Interviewer: The target is thioredoxin from leotiomyceta: MSNVVTLKDKAEFDELLKSGRPVAVQAHAEWCGPCKAISPIFEKHSSNTSYSDIVFARFDTDEVADLSQELGIRSIPAFFAFKDGNKVDGVTGANPPALEALLKGLKAPNAEA

The starting minibinder is: MTIKEMFEEAIEKAKDWEDLAEYLGEIMDKIEELKDSDPEKYDEYIDLIDEAWDLFAEKFANQ

The predicted pose of the binder on its target:
């Protein structure tokens, strides 16, 4: 079961940031083999109850070029962590331990609140 | 070459995470049609993708 929201434009991304929950975003494209290989891991994390406070999302860098430019994306896959509407972490490349560390960083402070 | 042989080769030949991701991406491309035509087999291969990441992580941790 996957809880990853597909973003179709920058406005949807901006709306997610207003939710007040931490947001983890995957940037990908249909032509990207490494993106396809790591996507099942990202989807698995989205269903992990340890990360239930995190909003998981993805967007296609070709479809949402203005967001891609705003985030400064030079290579994909890329993952971004947002808290209170601000980017707080990022991972470039298909690196499962780095992705997990990004997610753990997002959940830790909110567990006490 | 069989899909399982491709998995074994990917784990053996990959030098880092990005390298493994490229090999696994090629496998994902090969099995893409199975998602519709044989979803049970597709899910089996997705499980192997997850296992490949784990096995490579073990290999990497033992360096």

Where do they meet?

Designer: The binder's second and third helices cover a helical stretch of the target from Gly33 to Lys44, along with target Ala94 to Pro97. The site offers proline rings, small and branched nonpolar side chains, and the positive charges of Lys36 and Lys44. Every structure and effect here comes from prediction, with no binding ever measured.

Interviewer: The first candidate is D54E. What does binder Asp54 touch?

Designer: It sits in helix 3 with no steady target contact. The edit is predicted to be tolerated, with no real change. Glutamate keeps the charge and reaches farther, but finds no partner either. The starting design remains the baseline.

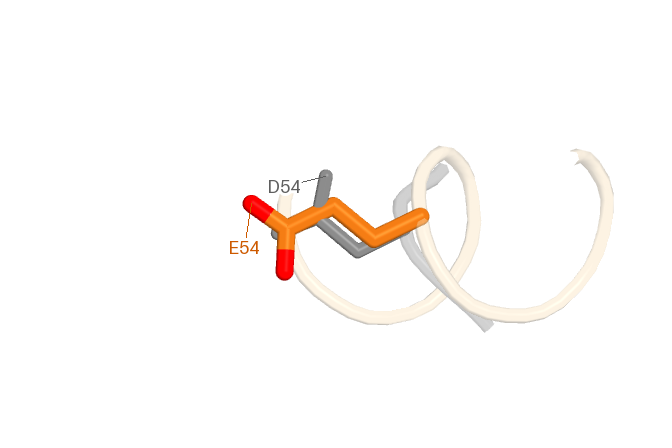
D54E, with no target residue close enough to draw; close-ups show old side chains in gray, new ones in orange and target residues in blue. Each close-up shows one of several predicted models, with close polar atoms joined by dashes; a bond that most other predictions lack is treated as absent in the text.

Interviewer: What about A21L with E22D, in helix 2?

Designer: Both original residues rest against target Pro34. Predicted affinity falls sharply. No reliable bound arrangement emerges, so there are no new contacts to read. A branched leucine might fit poorly beside the proline, and aspartate offers less packing surface, but their effects can't be separated here.

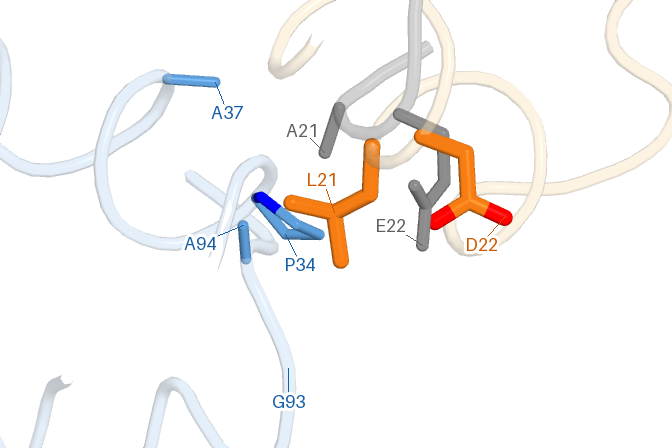
A21L and E22D with target Pro34, Ala37, Gly93 and Ala94.

Interviewer: And M28R with D29R?

Designer: Binder Met28 lies against target Lys36 and Ala37, while binder Asp29 forms a salt bridge with that lysine. The predicted effect is negative. Arg28 hydrogen-bonds to the Lys36 backbone, and binder Glu18 to that of target Ala94, but Arg29 has no lasting contact and binder Glu32 also loses its bridge to Lys36. Added positive charge beside a lysine is a likely cause.

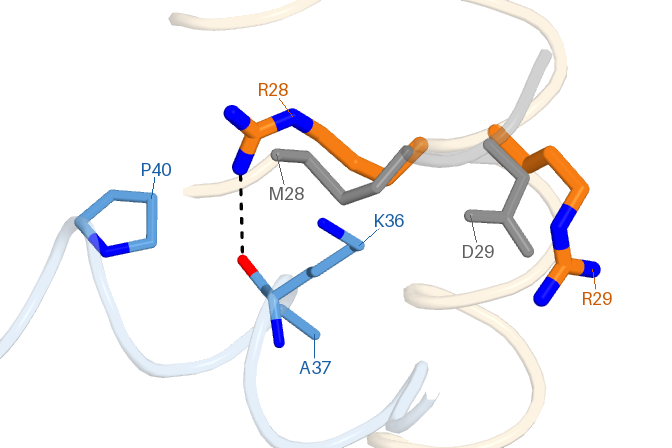
M28R and D29R with target Lys36, Ala37 and Pro40.

Interviewer: What does D50N do?

Designer: It removes the charge from binder Asp50, which pairs with target Lys44 from helix 3. This is predicted to be harmless, though no improvement. Asparagine only grazes target Pro40 and Ile41, so the lost salt bridge apparently contributes little.

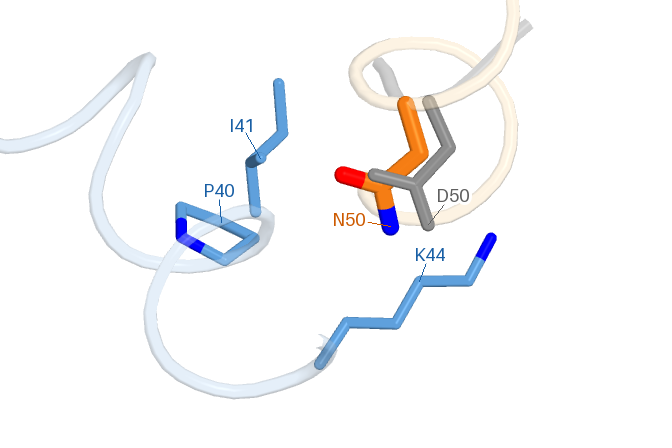
D50N with target Pro40, Ile41 and Lys44.

Interviewer: Suppose the pair against target Pro34 gets A21M and E22Q.

Designer: That candidate is expected to be a weaker binder. Both residues still meet Pro34, Met21 extends to target Ala37, Ala94 and Pro96, and binder Ile49 reaches target Ile41. However, binder Trp53 loses its hydrogen bond to the Ala37 backbone. The methionine may intrude on the tryptophan's space, though glutamine could share the blame.

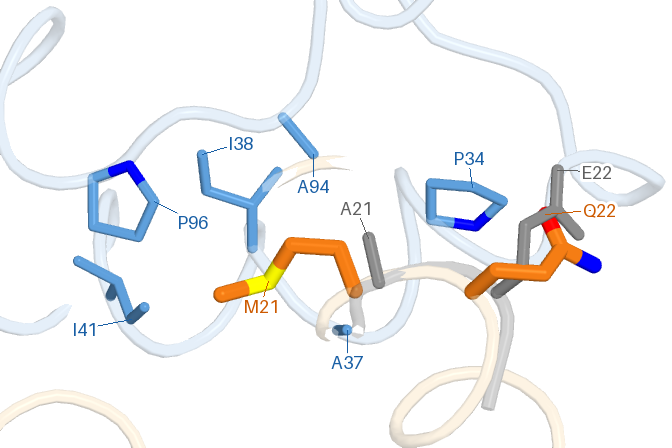
A21M and E22Q with target Pro34, Ala37, Ile38, Ile41, Ala94 and Pro96.

Interviewer: And A21F alone, replacing the methyl group at Pro34 with a ring?

Designer: Predicted affinity holds about level. Phe21 spreads over target Pro34, Ala37, Ile38, Ile41, Ala94 and Pro96, while binder Trp53 gives up its hydrogen bond and its packing against Ala37 and Ile38. One aromatic ring seems to take over the other's work, so the baseline stays.

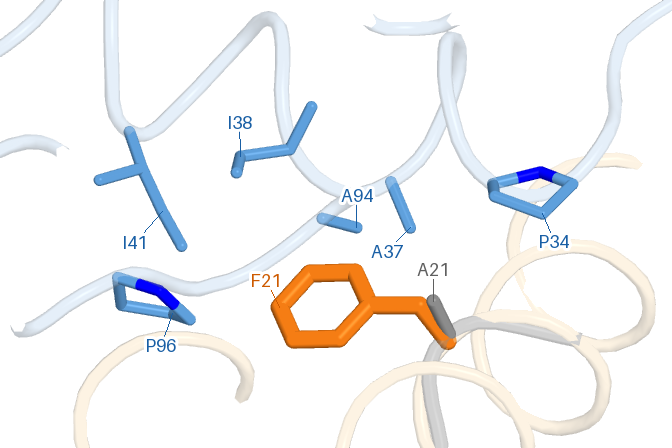
A21F with target Pro34, Ala37, Ile38, Ile41, Ala94 and Pro96.

Interviewer: How about E58A?

Designer: Binder Glu58, in helix 3, has no regular partner on the target. The edit is predicted to be tolerated, without gain. Alanine suits a helix and likewise stays clear of the target.

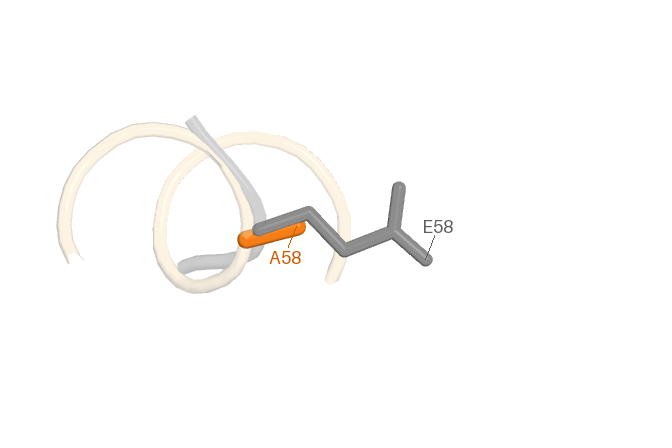
E58A, with no target residue near enough to show.

Interviewer: Next come F7I and D50I.

Designer: Binder Phe7 is in helix 1, off the interface, and Asp50 bridges to target Lys44. Predicted affinity rises greatly, and this becomes the baseline. Ile50 nestles against target Pro40, Ile41 and Lys44, and binder Met28 reaches Pro40, although binder Glu32 loses its bridge to Lys36. Ile7 makes no target contact. Covering that nonpolar patch probably beats pairing charges, but a contribution from F7I can't be excluded.

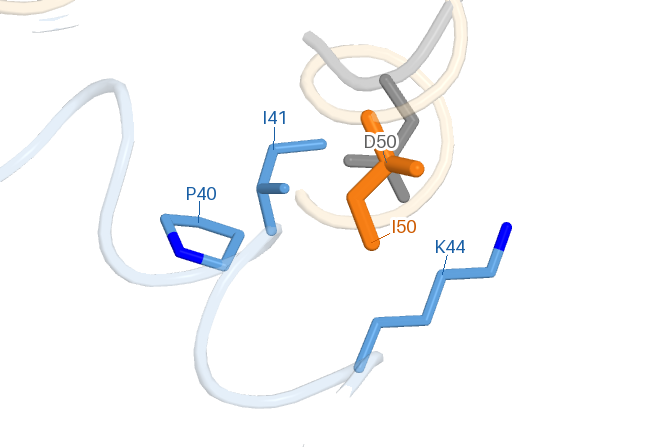
D50I with target Pro40, Ile41 and Lys44.

Interviewer: What happens with E22Q, L24F, I46T and I49V together?

Designer: In the binder, Glu22 meets target Pro34 and Ile46 meets Pro40. Leu24 brushes target Ala37, and Ile49 brushes Ala37 and Pro40. The set is predicted to be harmful. Gln22 loosens from Pro34, Phe24 and Val49 only skim Ala37, and Thr46 keeps Pro40. Binder Met28 slips off Pro40, and Ile50 off Lys44. Thinner nonpolar cover around Pro40 may be responsible.

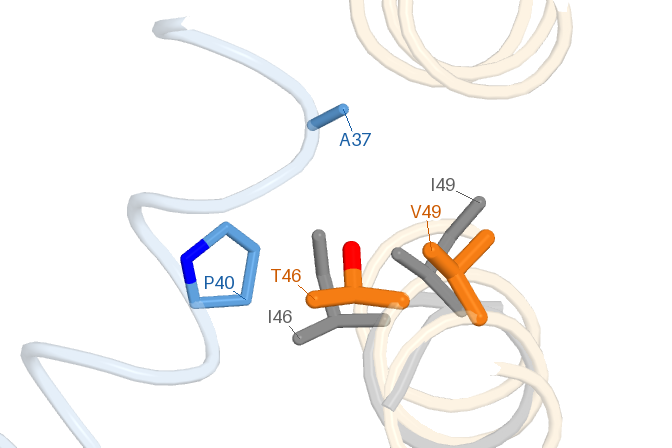
I46T and I49V with target Ala37 and Pro40.

Interviewer: And L24M with M28Q?

Designer: Binder Leu24 lightly touches target Ala37, and Met28 now lies against Lys36 and Pro40. The predicted effect is strongly negative. Met24 remains marginal, and Gln28 keeps only Pro40. Binder Ala57 gains target Pro97, but Ile50 loses Pro40, and Trp53 loses Ile38 and its hydrogen bond. A polar amide at 28, or altered packing at 24, may shift the whole binding face.

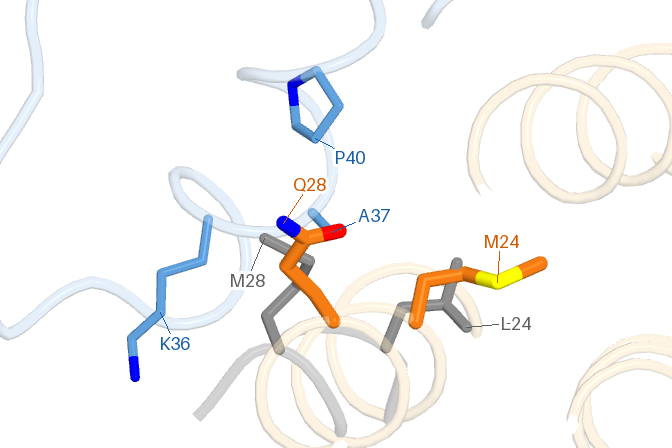
M28Q and L24M with target Lys36, Ala37 and Pro40.

Interviewer: Take E12R, W17F, Y23K and D54E.

Designer: Of those binder residues, only Trp17 holds the target, at Asn95, Pro96 and Pro97. The combination is predicted to be advantageous and becomes the baseline. Phe17 still covers the prolines, Arg12 and Lys23 stay off the interface, and Glu54 forms a salt bridge with target Lys44. D54E alone made no such bridge earlier, perhaps because Asp50 then occupied the lysine. No single edit can claim the gain.

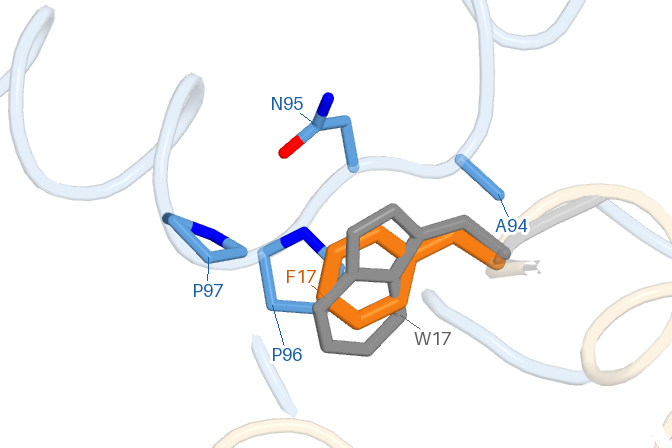
W17F with target Ala94, Asn95, Pro96 and Pro97.

Interviewer: What about M28F and D29E?

Designer: Both original residues engage target Lys36, methionine by packing and aspartate by charge. Predicted affinity falls. Phe28 touches Lys36 and Ala37, but Glu29 forms no stable bridge despite keeping the charge. The rigid ring may fit less well than methionine, or the longer acid may be poorly placed.

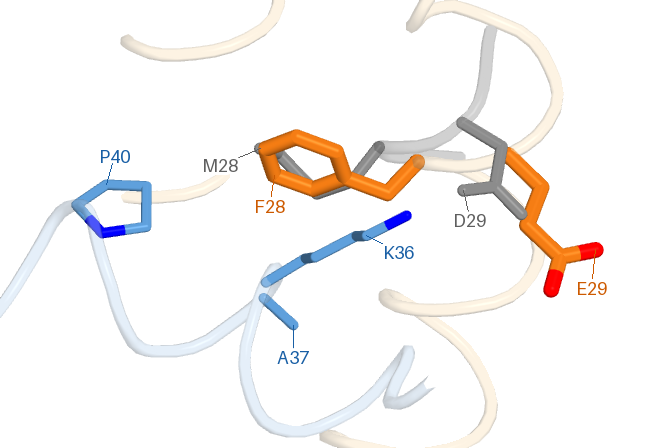
M28F and D29E with target Lys36, Ala37 and Pro40.

Interviewer: Now F17K, A21K, E22I and I50M.

Designer: Binder Phe17 covers target Pro96 and Pro97, Ala21 and Glu22 flank Pro34, and Ile50 meets Pro40, Ile41 and Lys44. This is expected to be a far weaker binder. The prediction settles on no trustworthy placement. Burying charged lysines against prolines is a plausible problem, though unproven.

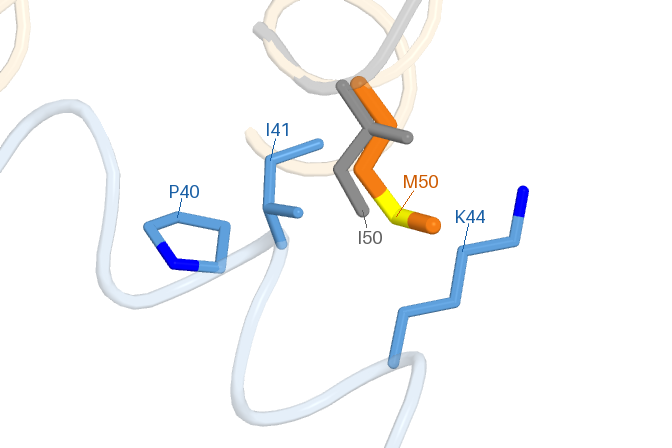
I50M, overlaid on the earlier design's pose, with target Pro40, Ile41 and Lys44.

Interviewer: And F60L?

Designer: Binder Phe60 lies near the end of helix 3, without a steady target contact. The edit is predicted to be helpful and joins the baseline. Leucine doesn't engage the target either, so contacts don't explain the gain; the binder's own packing might.

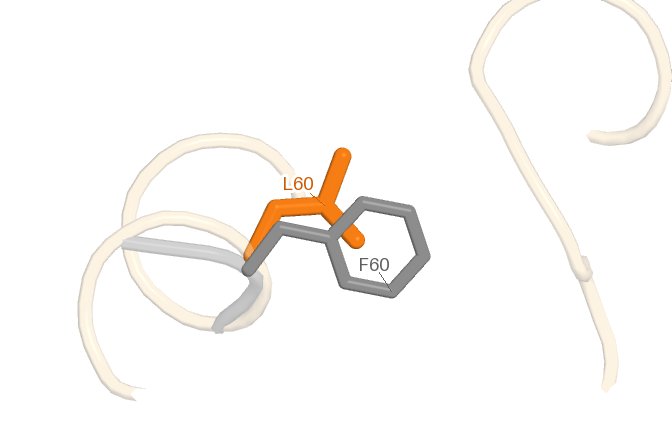
F60L, with no target residue within drawing range.

Interviewer: What do I46V and I49A do?

Designer: They shorten binder Ile46, which rests on target Pro40, and Ile49, at the fringe of Ala37 and Pro40. The pair is predicted to be damaging. Val46 retains Pro40, but Ala49 no longer reaches the target. As with the earlier edits here, less nonpolar bulk probably leaves that proline less well covered.

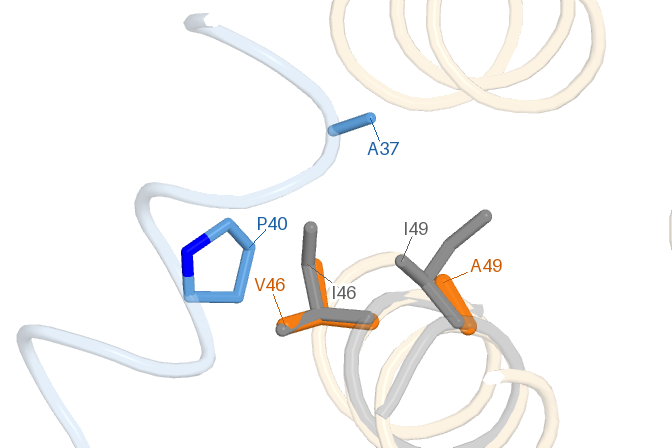
I46V and I49A with target Ala37 and Pro40.

Interviewer: How do E22P and I50V fare?

Designer: Binder Glu22 sits against target Pro34, and Ile50 against Pro40, Ile41 and Lys44. The predicted effect is neutral, so neither edit is kept. Pro22 still meets Pro34, suggesting that contact needs no charge. Val50 lets go of Lys44 but keeps the nonpolar pair, and binder Met28 regains Pro40, perhaps compensating.

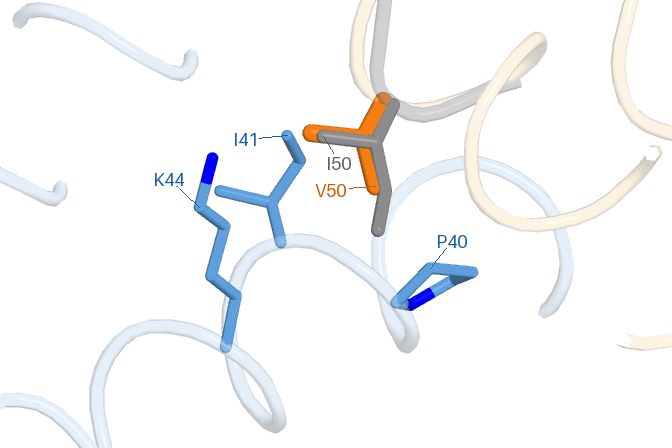
I50V with target Pro40, Ile41 and Lys44.

Interviewer: What about A21L by itself, where alanine faces target Pro34?

Designer: Predicted affinity falls steeply. Leu21 touches target Pro34, Pro77 and Ala94, and binder Met28 picks up Ala37, but binder Glu22 leaves Pro34 and Asp29 loses its salt bridge. Since phenylalanine was tolerated in the starting design, size alone is an unlikely explanation. Leucine's forked shape may push helix 2 out of position where a flat ring can slide in.

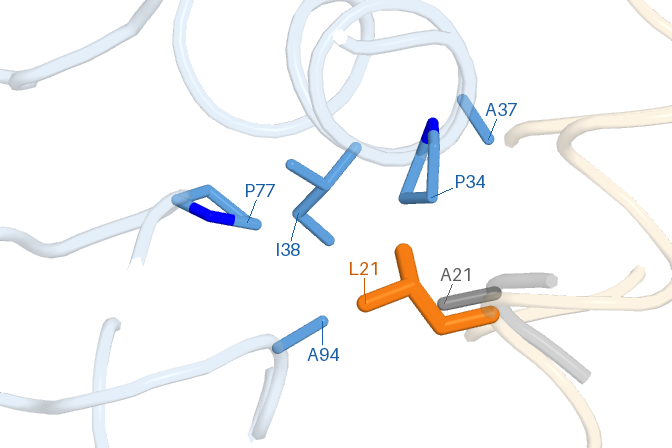
A21L with target Pro34, Ala37, Ile38, Pro77 and Ala94.

Interviewer: And D29T?

Designer: Binder Asp29 supplies the salt bridge to target Lys36. Replacing it is predicted to be harmless, and the baseline stands. Threonine makes only glancing contact with the lysine. The bridge thus looks dispensable, hinting that its loss alone doesn't explain the earlier declines.

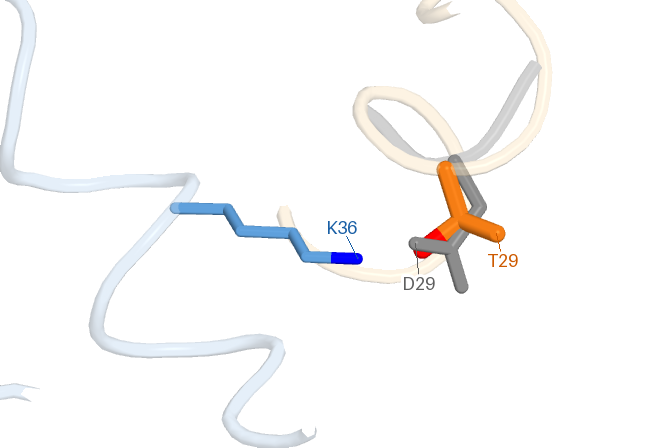
D29T with target Lys36.

Interviewer: What of E22L, L24T, I49V and I50V?

Designer: Binder Glu22 meets target Pro34, Leu24 and Ile49 skirt Ala37, with Ile49 also near Pro40, and Ile50 covers Pro40, Ile41 and Lys44. The predicted effect is severely negative. The new residues keep nearly the same partners, so contacts say little about why. I50V was tolerated alongside E22P, which casts suspicion on the others; polar threonine at 24 might undermine packing between the binder's helices.

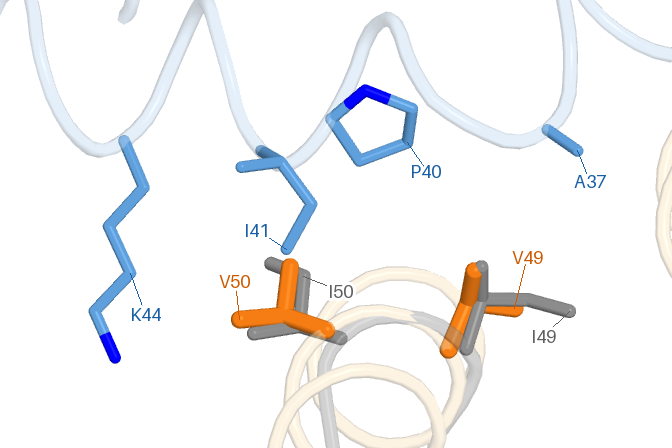
I50V and I49V with target Ala37, Pro40, Ile41 and Lys44.

Interviewer: Which design comes out best overall?

Designer: The one carrying F7I, E12R, W17F, Y23K, D50I, D54E and F60L. It is expected to be a much stronger binder than the start, with a confidently modelled interface. Its sequence is: MTIKEMIEEAIRKAKDFEDLAEKLGEIMDKIEELKDSDPEKYDEYIDLIIEAWELFAEKLANQ

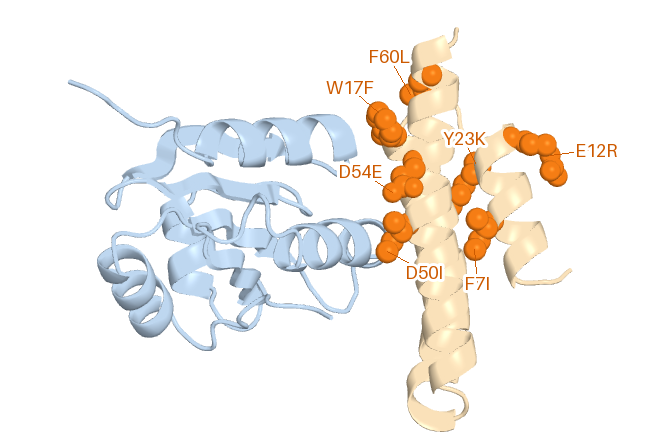
The final complex, with the target pale blue, the binder pale orange and side chains that differ from the start as orange spheres.

Interviewer: So what does this target want from a binder?

Designer: The predictions favor a well-fitted nonpolar face. On the binder, that means an aromatic ring at 17 over target Pro96 and Pro97, alanine at 21 against Pro34, and flexible methionine at 28 beside Lys36. Trp53, never edited, packs centrally among target Ala37, Ile38, Ile41, Ala94 and Pro96 and hydrogen-bonds to the Ala37 backbone. Position 50 suits a branched nonpolar side chain over target Pro40 and Ile41, supported by isoleucines at 46 and 49 and leucine at 24.

Acids at binder positions 29 and 54 complement the target's lysines, though the one at 29 appears optional. The predictions argue against leucine at 21 and, less certainly because the edits came in groups, against positive charge facing Lys36 or the prolines, polar replacements at 24 and 28, and smaller side chains at 46 and 49.